Designing a minibinder against ferredoxin

The target is ferredoxin: MEDKEILIGKYKVKVLRDGCIGAGSCIAVSPAVFKLDENNKAVFVDGAADEAENILMAAQSCPTKAIVVTDTETGKQVWPD

The starting minibinder is: RREELRRRAERIRRDFLRAERRLGASSRRLRGAAESHLLLYQLAMRKIERLREGDRKAERKIERLLRAMIAVTDSFRAVAAAQ

Every structure and every effect on binding here is computed rather than measured, reflecting how a predictive model judges the interface.

1. On the binder's third helix, Arg64 rests against target Ala28, Val29 and Pro31, and Ala68 against target Ser25. Does R64W+A68M help predicted binding, hurt it, or leave it alone? It hurts. The mutant has no reliable placement on the target. The new side chains may be too bulky, though we cannot divide the blame between them.

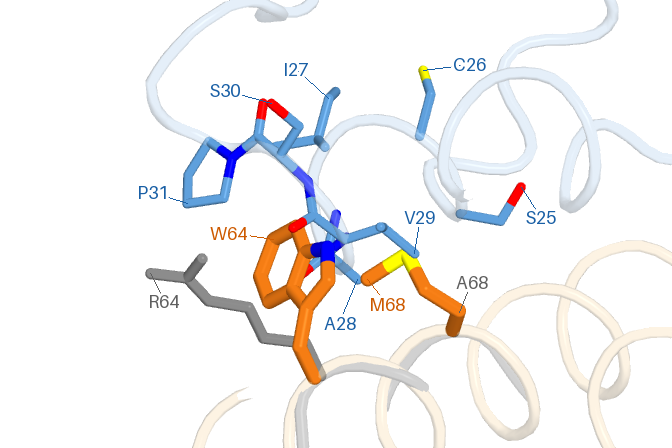
R64W+A68M laid onto the earlier pose near target Ser25, Ala28, Val29 and Pro31, with old side chains gray, new ones orange and target residues blue. Only one of the repeated predictions is pictured each time, with dashes for its possible hydrogen bonds; some don't hold up in repeat predictions, and the text doesn't count them.

2. Binder Leu40, on the second helix, lies against target Ser61. Up, down, or flat: predicted binding after L40R? Down. No convincing complex emerges, perhaps because a long, charged side chain is hard to bury where leucine fits.

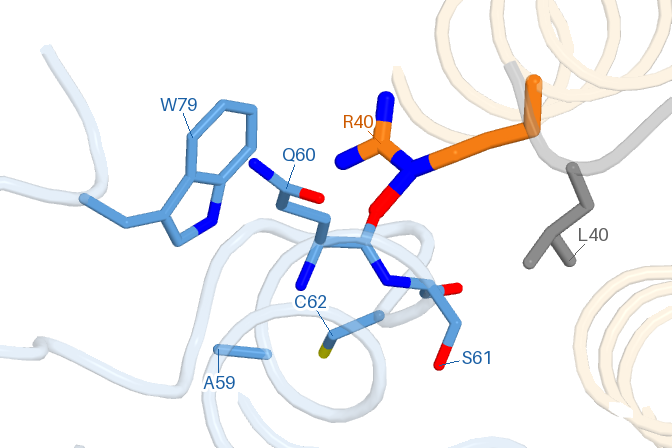
L40R beside target Gln60, Ser61, Cys62 and Trp79.

3. Binder Arg67, on the third helix, only grazes target Ala28. Is R67K positive, negative, or null for predicted affinity? Null, most likely, so the starting design remains the incumbent. Lysine keeps both the charge and the glancing contact, which probably leaves little to distinguish them.

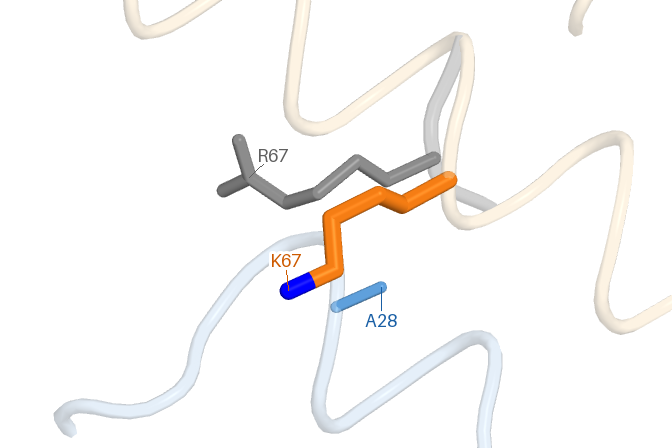
R67K beside target Ala28.

4. Take binder Ala68 alone, in contact with target Ser25. How would you rate A68Y: helpful, harmful, or neutral? Harmful, the prediction says. The binder no longer docks with any certainty, suggesting that an aromatic ring needs more room than this spot offers.

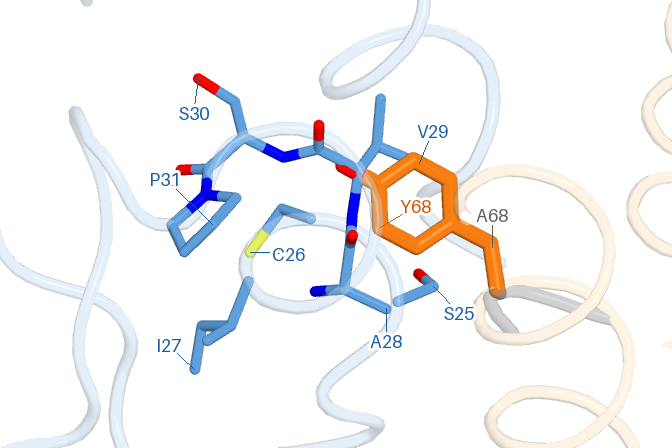
A68Y laid onto the earlier pose, with target Ser25 through Pro31.

5. Binder Thr73, on the third helix, has no consistent contact with the target. Does modelled binding go up, go down, or stay flat after T73I? It stays flat, and the change is dropped. Isoleucine finds no partner either, so its extra hydrophobic surface presumably goes unused.

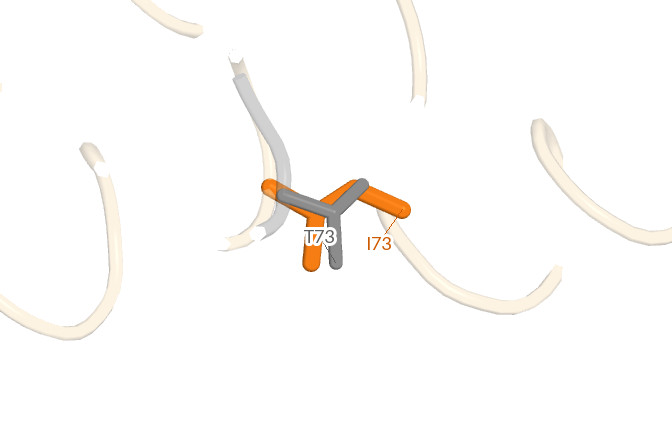
T73I, with no target residue near enough to draw.

6. Binder Ala33, on the second helix, just brushes target Pro63. Would you call A33Y positive, negative, or null for predicted affinity? Strongly positive, and this mutant becomes the incumbent. Tyr33 settles against target Ala23, and the binder shifts. Binder Arg28 now meets target Ile21, binder Glu35 meets target Pro63, and binder Ser36 hydrogen-bonds to target Ser25. In exchange, binder Leu39 leaves target Gln60, and binder Ala68 and Ala71 leave target Ser25. The larger side chain seems to gain a foothold on a target loop, though the benefit may belong to the whole rearrangement.

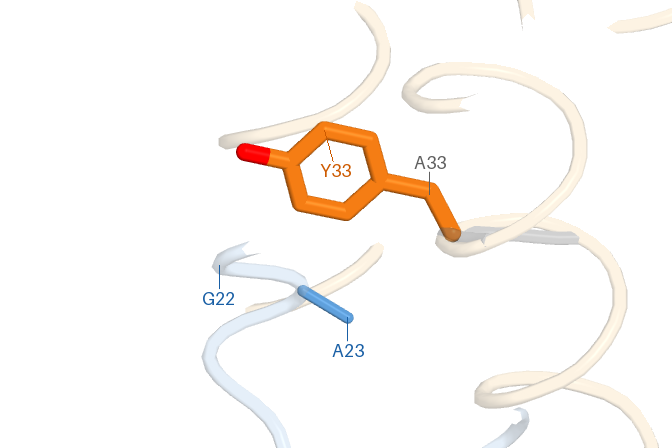
A33Y near target Gly22 and Ala23, with the old binder laid onto the new pose.

7. With binder Tyr33 resting on target Ala23, where does Y33E send predicted binding: up, down, or nowhere? Down, so tyrosine stays. Glu33 lies against target Pro63 instead, and the binder moves again, giving up the contacts its Arg28, Glu35 and Ser36 had gained. Replacements, including a salt bridge from binder Lys57 to target Glu51, apparently fall short. A carboxylate is probably a poor partner for the nonpolar target Ala23.

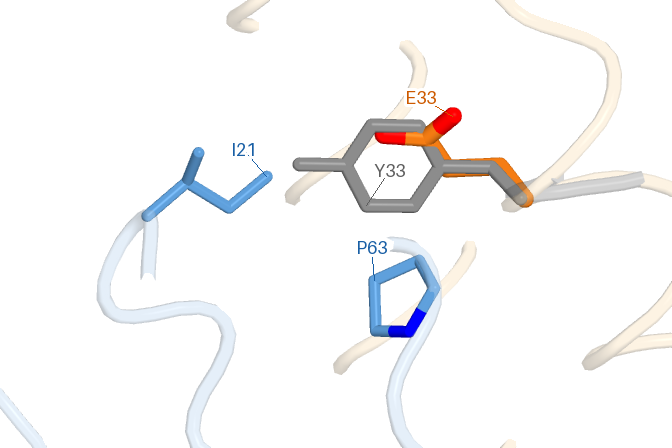
Y33E near target Ile21 and Pro63, with the old binder laid onto the new pose.

8. Binder Asp15 sits on the first helix, with no lasting hold on the target. Is D15E expected to help, hurt, or make no difference? It makes no real difference, and the incumbent stands. Glutamate carries the same charge a little farther out and still does not engage the target.

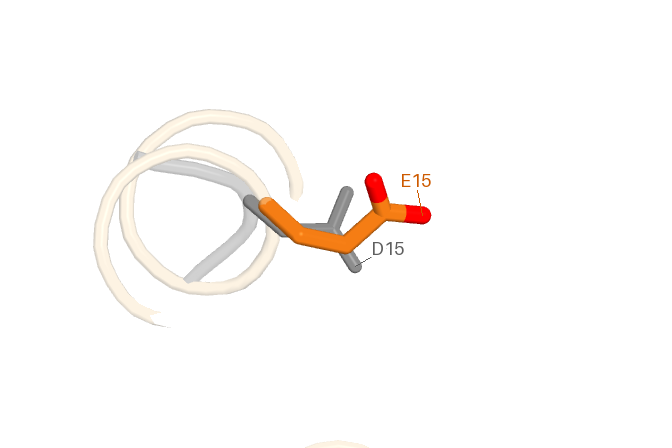
D15E, with no target residue within drawing range.

9. On the third helix, binder Lys61 forms a salt bridge with target Glu51, hydrogen-bonds to target Asn54 and touches target Glu53 and Met57. Binder Arg64 pairs with target Asp50 and lies against target Val29 and Asn54, hydrogen-bonding to both, in the valine's case through its backbone. Is K61Q+R64K positive, negative, or null for computed affinity? Strongly negative. Gln61 retains only target Met57, while Lys64 touches target Val29 and Asn54 without hydrogen bonds, and the salt bridges are gone. Glutamine lacks a charge and lysine lacks arginine's spread of hydrogen-bond donors, so either change or both could be responsible.

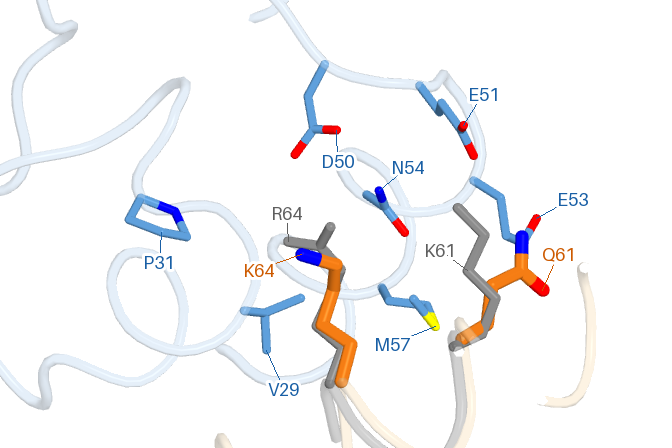
K61Q+R64K among target Val29, Asp50, Glu51, Glu53, Asn54 and Met57.

10. Binder Lys47, on the second helix, makes a salt bridge to target Glu53 and leans on target Met57. Up, down, or flat: modelled binding after K47E? Down. Glu47 makes no steady contact, plausibly because the acidic patch repels it. Binder Lys61 also loses target Glu51, Glu53 and Asn54, although binder Lys57 picks up target Glu53 and binder Leu39 reaches target Pro63.

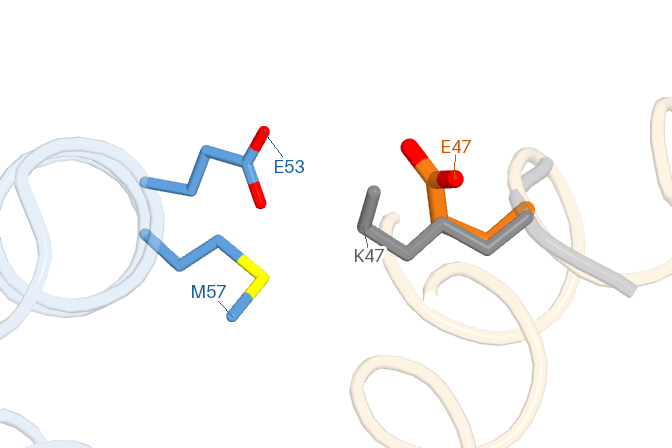
K47E beside target Glu53 and Met57.

11. In the incumbent, binder Ala68 nestles against target Ala28 and Val29. Does A68L help, hurt, or do neither? It hurts predicted binding badly, leaving no dependable docked arrangement. Nonpolar neighbors might seem to invite leucine, but this result and the earlier ones at this position suggest that the helices sit too close for a large side chain.

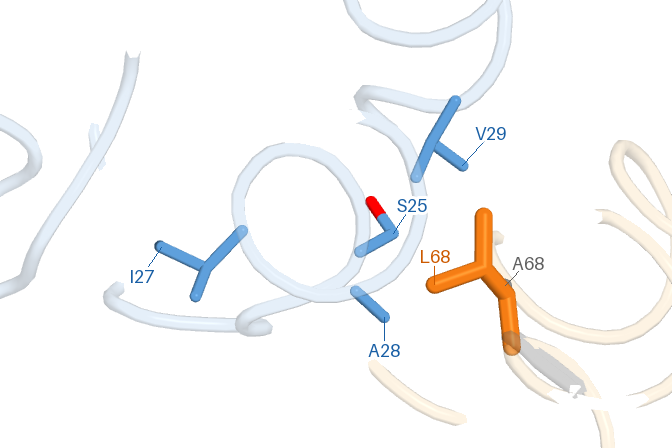
A68L laid onto the earlier pose near target Ser25, Ile27, Ala28 and Val29.

12. Binder Leu39, on the second helix, touches target Ser61, while binder Arg64 ties together target Val29, Asp50 and Asn54. Rate L39V+R64A for predicted affinity: positive, negative, or null? Very negative. The binder's position becomes uncertain. Removing arginine's polar network is a plausible cause, but the shorter valine may contribute too.

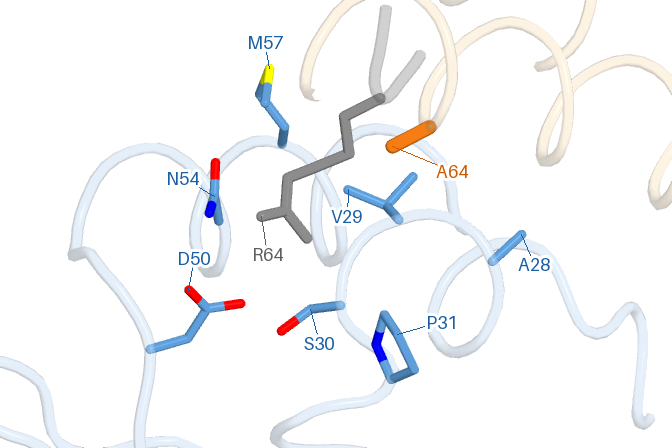
R64A near target Val29, Asp50, Asn54 and Met57.

13. On the second helix, binder Ser36 hydrogen-bonds to target Ser25 and the backbone of target Ser61, while binder Tyr41 has no regular target partner. Is predicted binding up, down, or flat after S36A+Y41H? Up, and both changes pass into the new incumbent. Ala36 fits against target Pro63, and His41 stays out of contact. Perhaps serine's hydrogen bonds barely repay the cost of stripping water from its hydroxyl, making a methyl group the better fit, but neither change is tested alone.

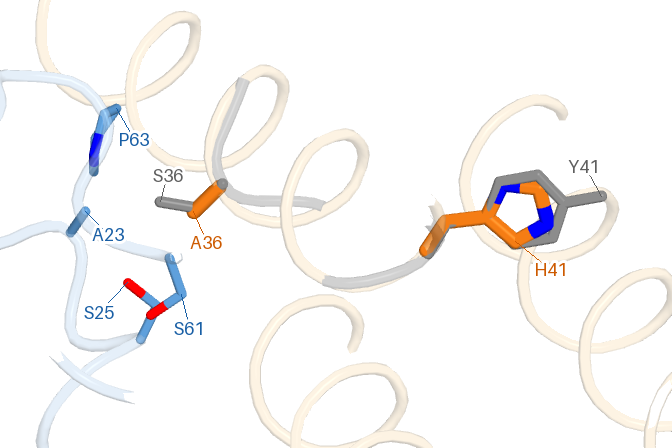
S36A+Y41H with target Ala23, Ser25, Ser61 and Pro63.

14. Binder Leu65, on the third helix, presses against target Met57. Is L65M helpful, harmful, or neutral for modelled binding? Very harmful. Although methionine is hydrophobic and similar in size, the mutant cannot be placed with confidence. Leucine's branched, less flexible shape may be what this spot requires.

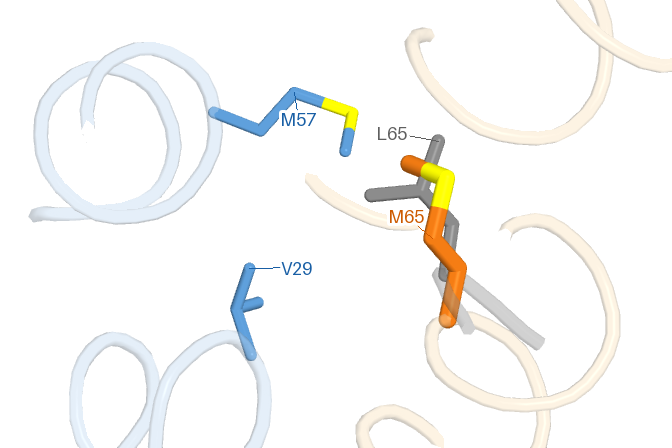
L65M beside target Val29 and Met57.

15. Return to binder Tyr33, still on target Ala23. Is Y33I positive, negative, or null for expected affinity? Positive, most likely, and it takes over as the incumbent. Ile33 keeps the same contact, while binder Arg29 now touches target Gly22 and Asn40 and hydrogen-bonds to that glycine's backbone. A more compact hydrophobic group may cover the site while letting the arginine approach.

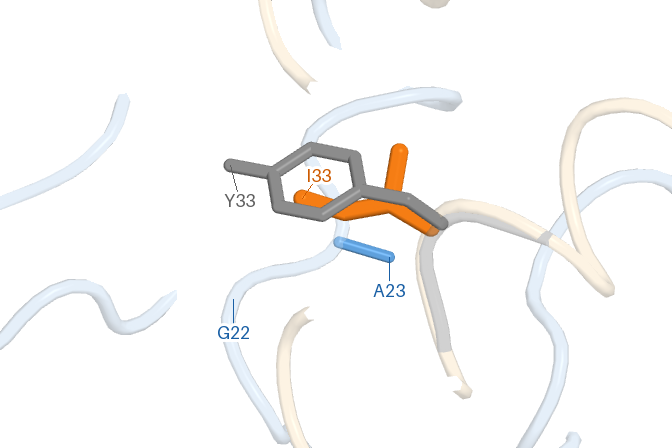
Y33I beside target Gly22 and Ala23.

16. Consider binder Leu65 again, against target Met57. Up, down, or flat: computed binding after L65A? Far down. Ala65 scarcely reaches the methionine, and binder Lys61 loses touch with it too. Together with L65M, this suggests that both size and shape matter here.

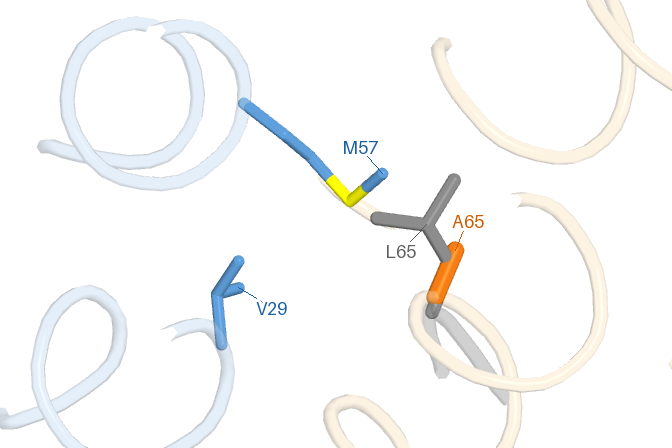
L65A beside target Val29 and Met57.

17. Binder Ala36 sits against target Pro63. Does A36Y help predicted binding, hurt it, or leave it unchanged? It hurts greatly, and alanine stays. No trustworthy complex is predicted, probably because the ring cannot fit where serine and alanine do.

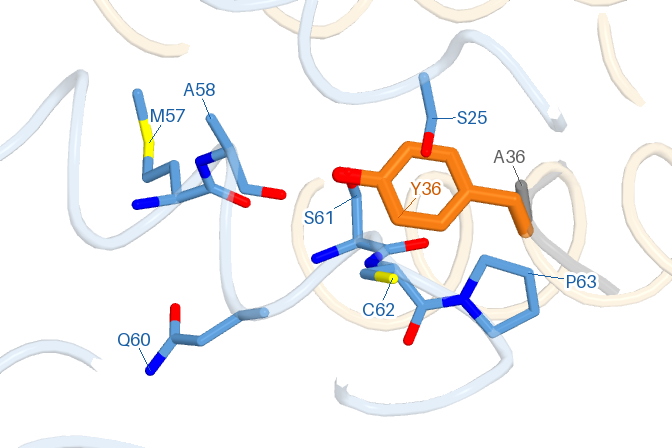
A36Y laid onto the earlier pose near target Ser25, Met57, Ser61 and Pro63.

The best design carries A33I+S36A+Y41H relative to the start, has a confidently modelled interface and is predicted to bind far better: RREELRRRAERIRRDFLRAERRLGASSRRLRGIAEAHLLLHQLAMRKIERLREGDRKAERKIERLLRAMIAVTDSFRAVAAAQ

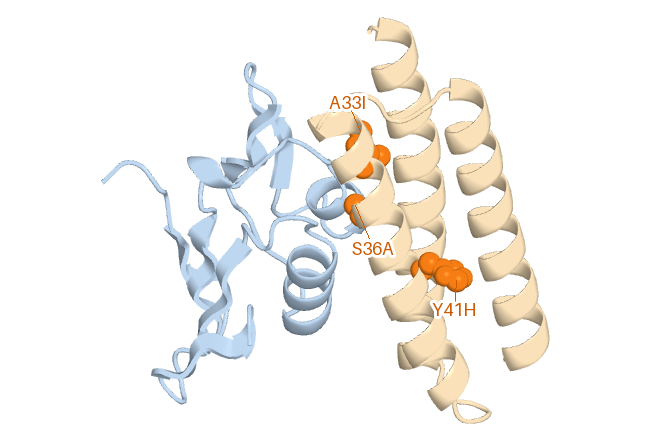
The final complex, with the target pale blue, the binder pale orange and the side chains changed by A33I+S36A+Y41H as orange spheres.

So what does ferredoxin want from a binder? The predictions favor positive side chains facing its acidic patch: binder Lys47, Lys61 and Arg64 pair with target Glu53, Glu51 and Asp50, respectively, although the latter two binder residues are changed only in combinations. They also favor well-fitted nonpolar side chains, with binder Leu65 on target Met57, binder Leu40 on target Ser61, and a sizeable hydrophobic residue at binder position 33 on target Ala23, where isoleucine is the best of those tried.

Binder positions 36 and 68 are predicted to do best when small, with alanine facing target Pro63 at one and target Ala28 and Val29 at the other. The predictions argue against bulk at either, arginine at binder position 40, glutamate at 33 or 47, and methionine or alanine at 65. Modest changes at the rim or away from the interface, made alone, bring no predicted gain.